# Side-chain substitutions in a minibinder against a halobacterial CBS domain protein

A lone arginine stands out in the binding site of this CBS domain containing protein from Halobacteria. It occupies a loop beside a helical surface rich in leucine, isoleucine and acidic residues.

Target sequence: MSIGKLGPENVVTTSPDSDLEEATQTLEDENVGALVVTEDDEPVGMLTDRDAALAIHDHDDVGSLSVEEIMAEEPATIHADDDPLAISEAIAEHNVRRFPIVDDDGELAGIATLDDLIATIGEELDNVADTIEAQSPDYSP

The starting design was an 85-residue minibinder with three helices: SSNRERRRRLFREAAENLKEDVKEILEIIRREDRSYTKKELLNEADSAFDEGIRALSKITGVSEEEIGRRLKRLRDAIKNLIENL

The predicted pose of the binder on its target:
């Protein structure tokens, strides 16, 4: 089982030079809480609805801000071939609840969340249990 | 034999119990249930793994230390997630 089979098939993205008005329209239209910011199909940032809301307090002309000016840069990523436990480790290490999934070329392949970990944890535990059973003194292949 | 079948059933039940406990903890975290403290979740995680390890050891004859080693990555990941809430 690999992470590349988790999460939504269509990740909602924006570009670094998009303005915040356009990005927030995308958040609303797609009914998502976050956009992956991409450049040449690679994740370069994350923009959340919280980031957009906080920009109102920090800037005089919010509507003309570019995404790259407020995005979370250099987002933590996880590889499509990683096992689902990588989701838990990434959340704990980076204190984020969402992050891009990338392929071998570094290109965006999806987005990973805690929901994805919950959906697959049973399979991971079954795999570990099978390993333990194989060590039993009575085990016979 | 019926003893081998009983042992396999007990093994599957013990593994399922641990799986359900872990999923419940993760679900509490996912829905941001503020009725649980970090300390309570850590205790529940340790209890679930300790009970699972003990049960699986008794059923299989594999030592608790070895089973704990096999489950360590999962246990640490869940506890680290709780610690960073």
């Amino acid at each position: 089982m690999s992470i590349g089979k988790l999460g939504p098939e269509n990740v909602v993205t924006t570009s670094p030079d998009s303005d915040l008005e356009e990005a927030t329209q995308t958040l609303e239209d797609e009914n998502v809480g976050a956009l992956v910011v991409t450049e040449d199909d690679e994740p370069v940032g994350m923009l959340t609805d919280r980031d957009a809301a906080l920009a109102i307090h920090d800037h005089d002309d919010v509507g003309s801000l570019s995404v790259e000016e407020i995005m979370a840069e250099e987002p933590a990523t996880i590889h499509a071939d990683d096992d689902p436990l990588a989701i838990s480790e990434a959340i704990a290490e980076h204190n984020v609840r969402r992050f891009p999934i990338v392929d071998d070329d570094g290109e965006l392949a999806g987005i990973a969340t805690l929901d994805d970990l919950i959906a697959t944890i049973g399979e991971e535990l079954d795999n570990v249990a099978d390993t333990i059973e194989a060590q039993s003194p009575d085990y016979s292949p | 034999s019926s003893n081998r079948e009983r042992r396999r059933r007990l093994f599957r039940e013990a593994a399922e119990n641990l799986k359900e406990d872990v999923k419940e903890i993760l679900e509490i975290i996912r829905r941001e249930d503020r009725s649980y403290t970090k300390k309570e979740l850590l205790n529940e995680a340790d209890s679930a793994f300790d009970e699972g390890i003990r049960a699986l050891s008794k059923i299989t004859g594999v030592s608790e230390e070895e089973i704990g080693r096999r489950l360590k990555r999962l246990r640490d990941a869940i506890k680290n997630l709780i610690e960073n809430l």

All structures here were predicted, and all verdicts on binding were computed from them rather than measured. Each mutant was made from, and compared with, the best design so far. Residues belong to the binder unless marked as the target's.

## 1. R7V/F11I/G61N/L81K

The mutant R7V/F11I/G61N/L81K was strongly disfavored by the calculation. In the starting design, R7 of helix 1 formed a salt bridge with target D138, and F11 lay against target A129 and E133. Loop residue G61 grazed target P137, while L81 of helix 3 met target I91.

The mutant could not be placed reliably on the target. Losing an ion pair and putting a charge against isoleucine were plausible causes, but the four effects could not be separated.

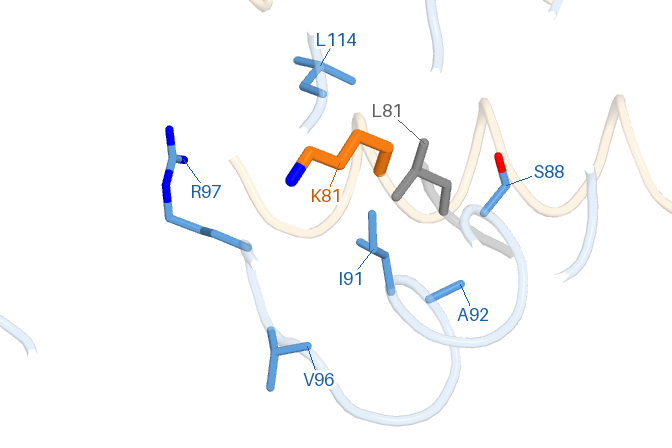
L81K beside target S88, I91, A92, R97 and L114, with the old side chain gray, the new one orange and target residues blue. Each close-up shows one of several predicted models, with close polar atoms joined by dashes; some don't hold up in repeat predictions, and the text doesn't count them.

## 2. G61A

G61A left the ranking essentially unchanged. The added methyl group turned a glancing approach to target P137 into a packing contact, apparently too small a gain to matter. The starting design was kept.

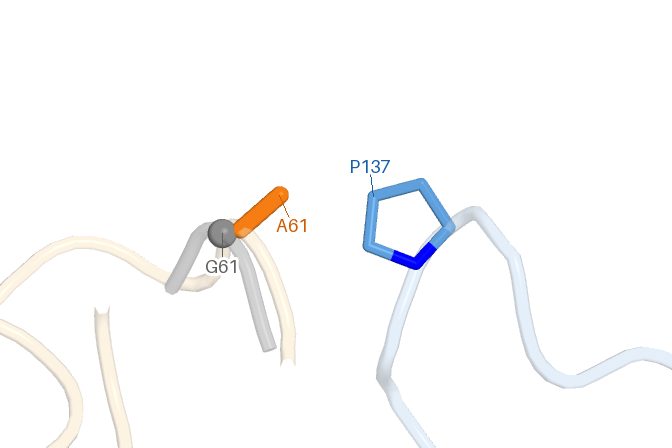
G61A beside target P137.

## 3. E13A

E13A was neither favored nor disfavored. Neither glutamate nor alanine at this helix 1 position held a lasting contact with the target, which probably explained the indifference. F11 gained a contact with target I132, but the substitution was not kept.

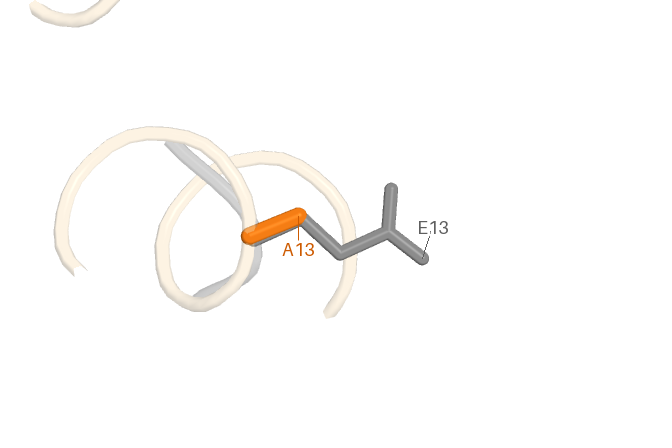
E13A, with no target residue near enough to be drawn.

## 4. T60D/L71D

With T60D/L71D, the design was heavily disfavored. T60 of helix 2 had made a backbone hydrogen bond to target S136, and L71 of helix 3 had rested on target V128. No dependable model of the mutant complex emerged. Burying a carboxylate against valine is costly, so L71D was the likelier cause, although it was not tested alone.

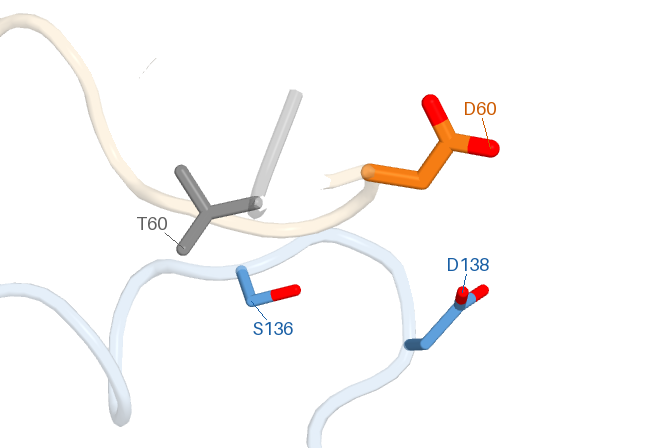
T60D laid onto the earlier design's pose, near target S136 and D138.

## 5. R12V/L81G

R12V/L81G was also disfavored by a wide margin. R12 of helix 1 had made no persistent target contact, whereas L81 had packed against target I91. The mutant's position on the target was uncertain. Glycine removes the nonpolar side chain and tends to destabilize helices, which suggested L81G as the main problem without clearing R12V.

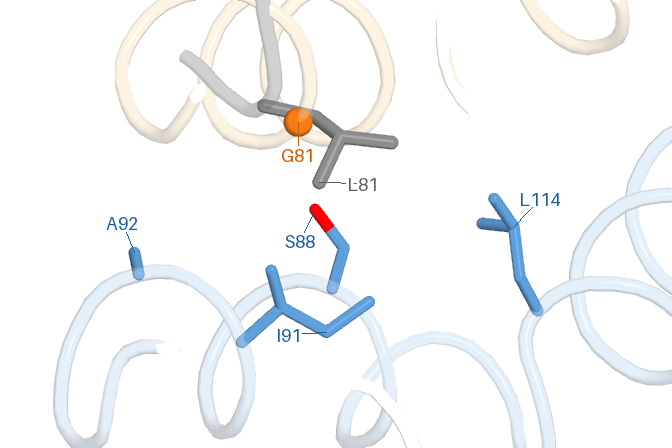
L81G among target S88, I91, A92 and L114.

## 6. E32P/R70D

E32P/R70D was favored by the calculation and became the best design so far. Loop residue E32 had only brushed target R97, and proline made no regular contact. In helix 3, D70 preserved the arginine's packing on target I132 and its hydrogen bond to target Q135.

Elsewhere, F11 gained contact with target I132, L74 with target E124, and N80 with target S88. K23 left target I121, R30 left target L114, and R73 lost its salt bridge to target E89. The binder may have settled differently, but the contacts at the substituted positions did not explain the gain.

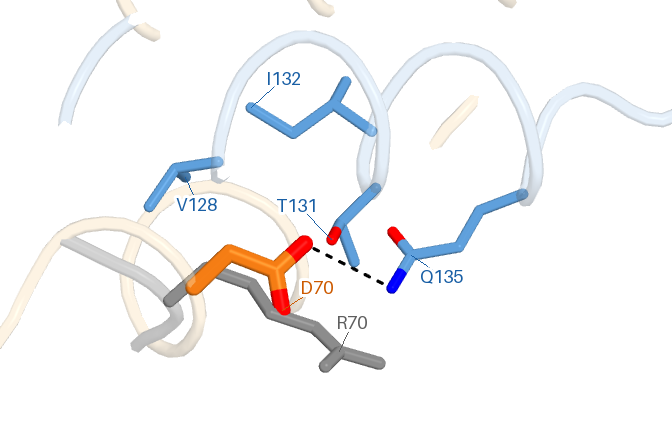
R70D beside target V128, T131, I132 and Q135.

## 7. R30P

R30P was sharply disfavored. In helix 1, R30 had supplied a backbone hydrogen bond to target R97, a salt bridge to target D115 and packing against target I118. Proline offered only a contact with target L114.

Distant interactions also disappeared, including the salt bridge from R7 to target D138. Proline lacks both the positive charge and the amide hydrogen that a helix uses, so it probably removed a local anchor and disturbed the wider fit.

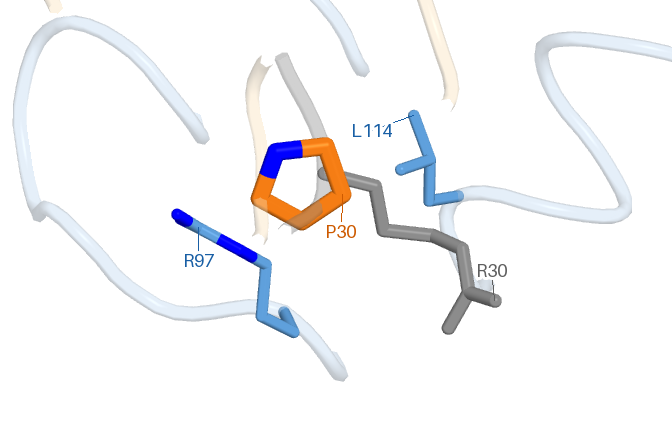
R30P near target R97 and L114, with the old binder laid onto the new pose.

## 8. V62L/E66Q

V62L/E66Q made no appreciable difference and was not retained. The longer leucine in the loop reached target S136 as well as target Q135, while Q66 in helix 3 kept only a marginal contact with the latter. Hydrogen bonds from T60 to target S136 and from D70 to target Q135 were lost, perhaps offsetting the added packing.

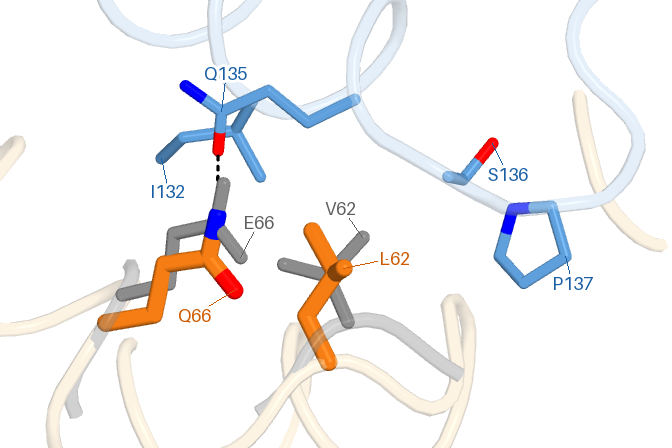
V62L/E66Q beside target I132, Q135, S136 and P137.

## 9. N84S

The single substitution N84S was favored, and it was carried forward with E32P/R70D. Near the end of helix 3, asparagine had touched target I91 and A92 and hydrogen-bonded to target N95. Serine kept only the contact with target I91.

Hydrogen bonds appeared elsewhere, however: a backbone bond between I29 and target R97, and another from N80 to target S88. The smaller side chain may have let the rest of the binder seat better.

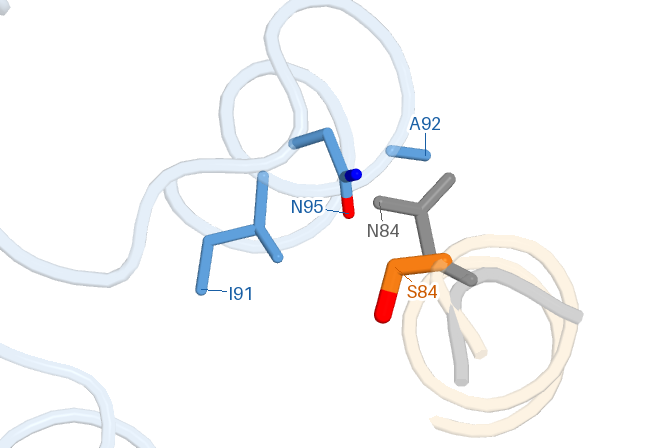
N84S beside target I91, A92 and N95.

## 10. R30F/A77N

R30F/A77N proved strongly disfavored. R30 had paired with target D115 and lain along target I118, and A77 of helix 3 had contacted target L85. The prediction gave no trustworthy arrangement for the mutant. Phenylalanine cannot replace a salt bridge, and asparagine brings a larger, polar group to a nonpolar contact, so either substitution could have been responsible.

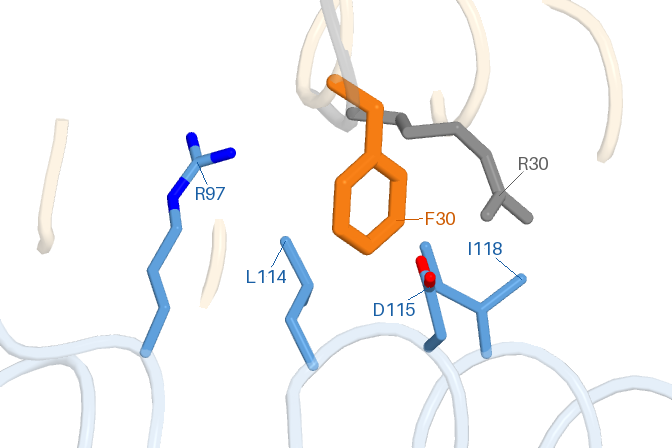
R30F laid onto the earlier design's pose, among target R97, L114, D115 and I118.

## 11. K19N/P32Q

For K19N/P32Q, the calculation showed no clear preference. N19 in helix 1 stayed against target L125 but lacked the lysine's salt bridge to target D126, while Q32 gained packing on target R97. Either that salt bridge contributed little or the new contact compensated for it. Neither substitution was kept.

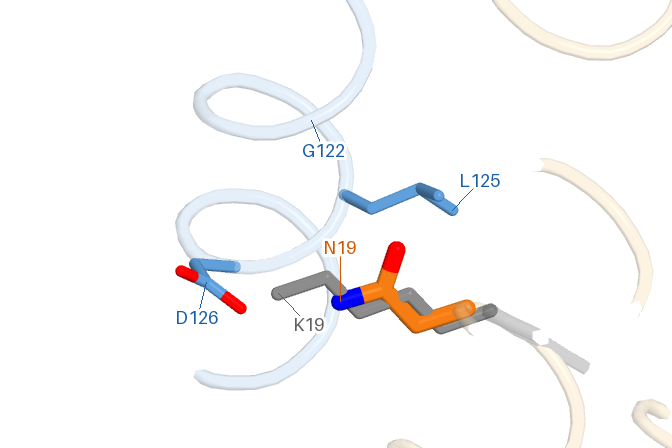
K19N beside target G122, L125 and D126.

## 12. D70L/I78F

D70L/I78F, both in helix 3, was heavily disfavored by the calculation. Position 70 exchanged its contact with target I132 and its hydrogen bond to target Q135 for packing on target T131. I78 had sat against target I121, which the larger phenylalanine scarcely reached.

T60 gained target I132, but L74 lost target L85 and V128, and E66 lost target Q135. The ring may have fitted poorly, or position 70 may have needed a polar group. Added nonpolar bulk was evidently not enough.

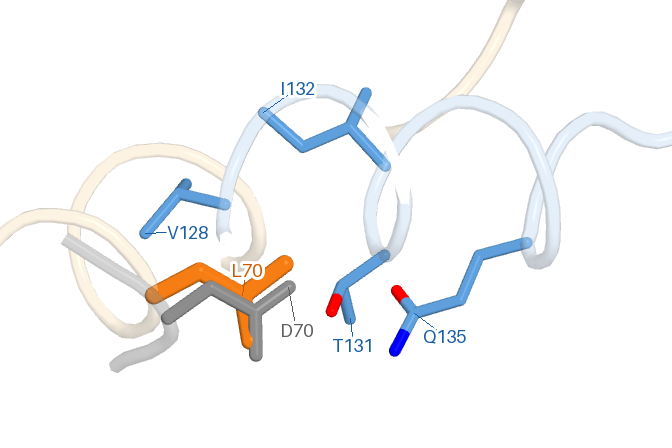
D70L beside target V128, T131, I132 and Q135.

## 13. F11H/K23F/D70R/L74I

F11H/K23F/D70R/L74I was favored, and all four substitutions entered the best design so far. H11 retained the phenylalanine's contacts with target A129, I132 and E133, and its polar ring added a hydrogen bond to the backbone of target A129. Also in helix 1, F23 replaced a lysine that had no stable contact and covered target I118 and G122, where the glycine plausibly left room for a ring.

The restored R70 lay on target V128 and T131 and still hydrogen-bonded to target Q135. I74 touched less than leucine had, keeping only target E124 and L125. T60 and V62 both gained target I132. The new helix 1 contacts offered a reasonable explanation, but no substitution was isolated.

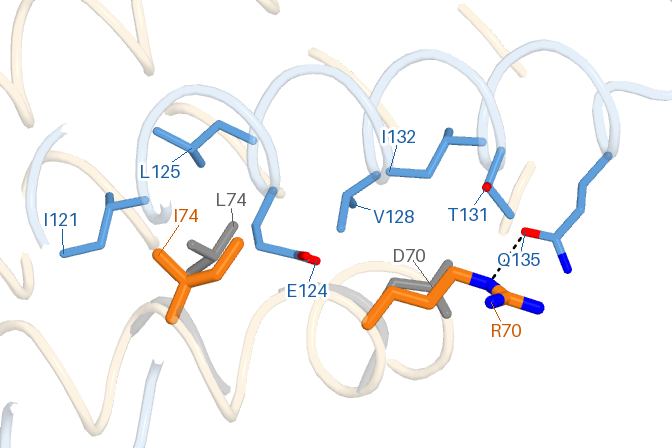
L74I and D70R along target I121, E124, L125, V128, T131, I132 and Q135.

## 14. E66R

E66R ranked about level with the best design so far and was not adopted. The glutamate's hydrogen bond to target Q135 gave way to a faint contact, and R70 lost its packing on target V128. Tolerance of a charge reversal suggested that position 66 contributed little.

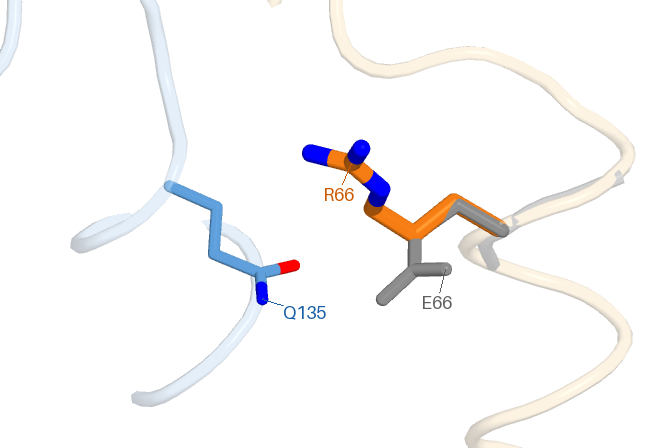
E66R beside target Q135.

## 15. E66V

E66V was likewise neutral, so glutamate stayed. Valine only skimmed target Q135, and R70 again lost target V128. Because a valine side chain cannot form hydrogen bonds, the bond from E66 appeared dispensable.

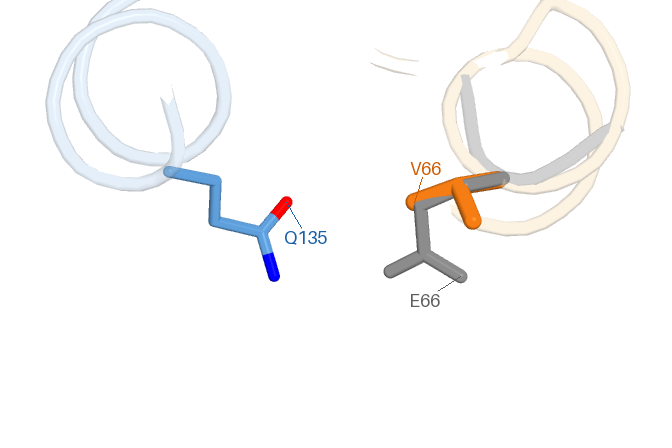
E66V beside target Q135.

## 16. R8M/E66I/I67M/L81I

R8M/E66I/I67M/L81I was disfavored by a large margin. R8 of helix 1 had grazed target E133, E66 had bonded to target Q135, and I67 of helix 3 had packed against target I132. None of their replacements held a consistent contact. I81 kept target L114 and L117 but lost target S88 and I91.

Despite some new packing elsewhere, H11 lost its hydrogen bond to target A129 and F23 left target I118. Given the tolerance at position 66 and the marginal contact of R8, altered shapes at positions 67 and 81 were the likelier causes.

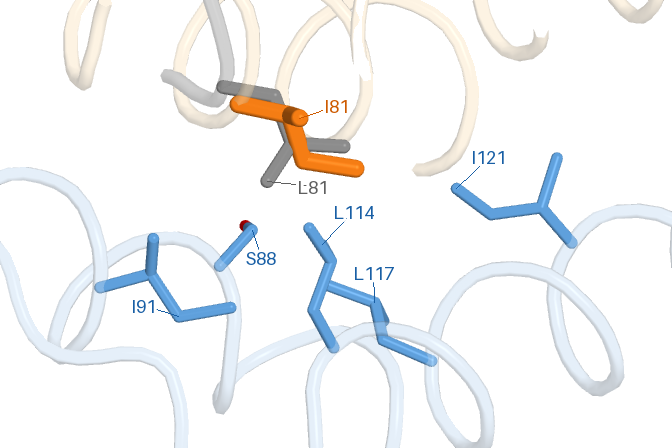
L81I among target S88, I91, L114, L117 and I121.

## The final design

Mutant 13 was the best overall, and the calculation strongly favored it over the start. It carried F11H/K23F/E32P/L74I/N84S, with position 70 returned to arginine.

Final sequence: SSNRERRRRLHREAAENLKEDVFEILEIIRRPDRSYTKKELLNEADSAFDEGIRALSKITGVSEEEIGRRLKRIRDAIKNLIESL

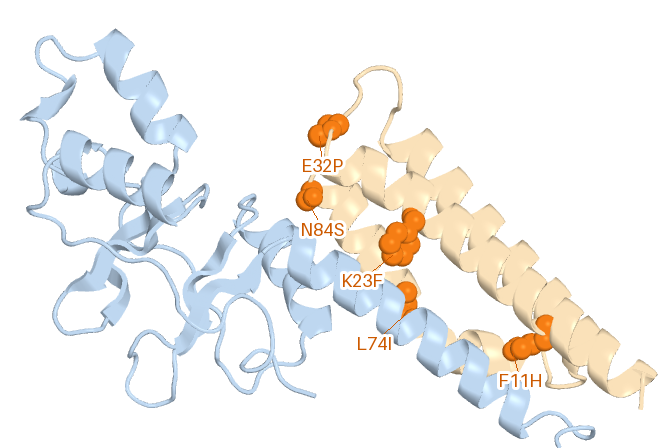
The whole final complex, with the target pale blue, the binder pale orange and side chains that differ from the start as orange spheres.

## What the target wants from a binder

The predictions favored a closely fitted nonpolar face on helices 1 and 3. F23, L26 and I78 covered the region around target I118 and I121, while V22, I74, L71 and I67 continued along target L125, V128 and I132. L81 spanned target I91, L114 and L117, and every mutant that replaced it was strongly disfavored, although each also carried other substitutions.

Around this face, the predictions favored polar anchors, most clearly arginine at position 30 beside target D115 and R97. Serine was preferred to asparagine at position 84. Both residues found at position 70 in favored mutants, aspartate and arginine, hydrogen-bonded to target Q135. Histidine at 11 and phenylalanine at 23 were supported only as part of a group, while positions 13, 61 and 66 tolerated the single substitutions tried.

The predictions argued against proline at position 30. Less directly, they argued against losing its positive charge, placing charges at 71 or 81, adding bulk at 77 or 78, and reshaping the side chains at 67 or 81.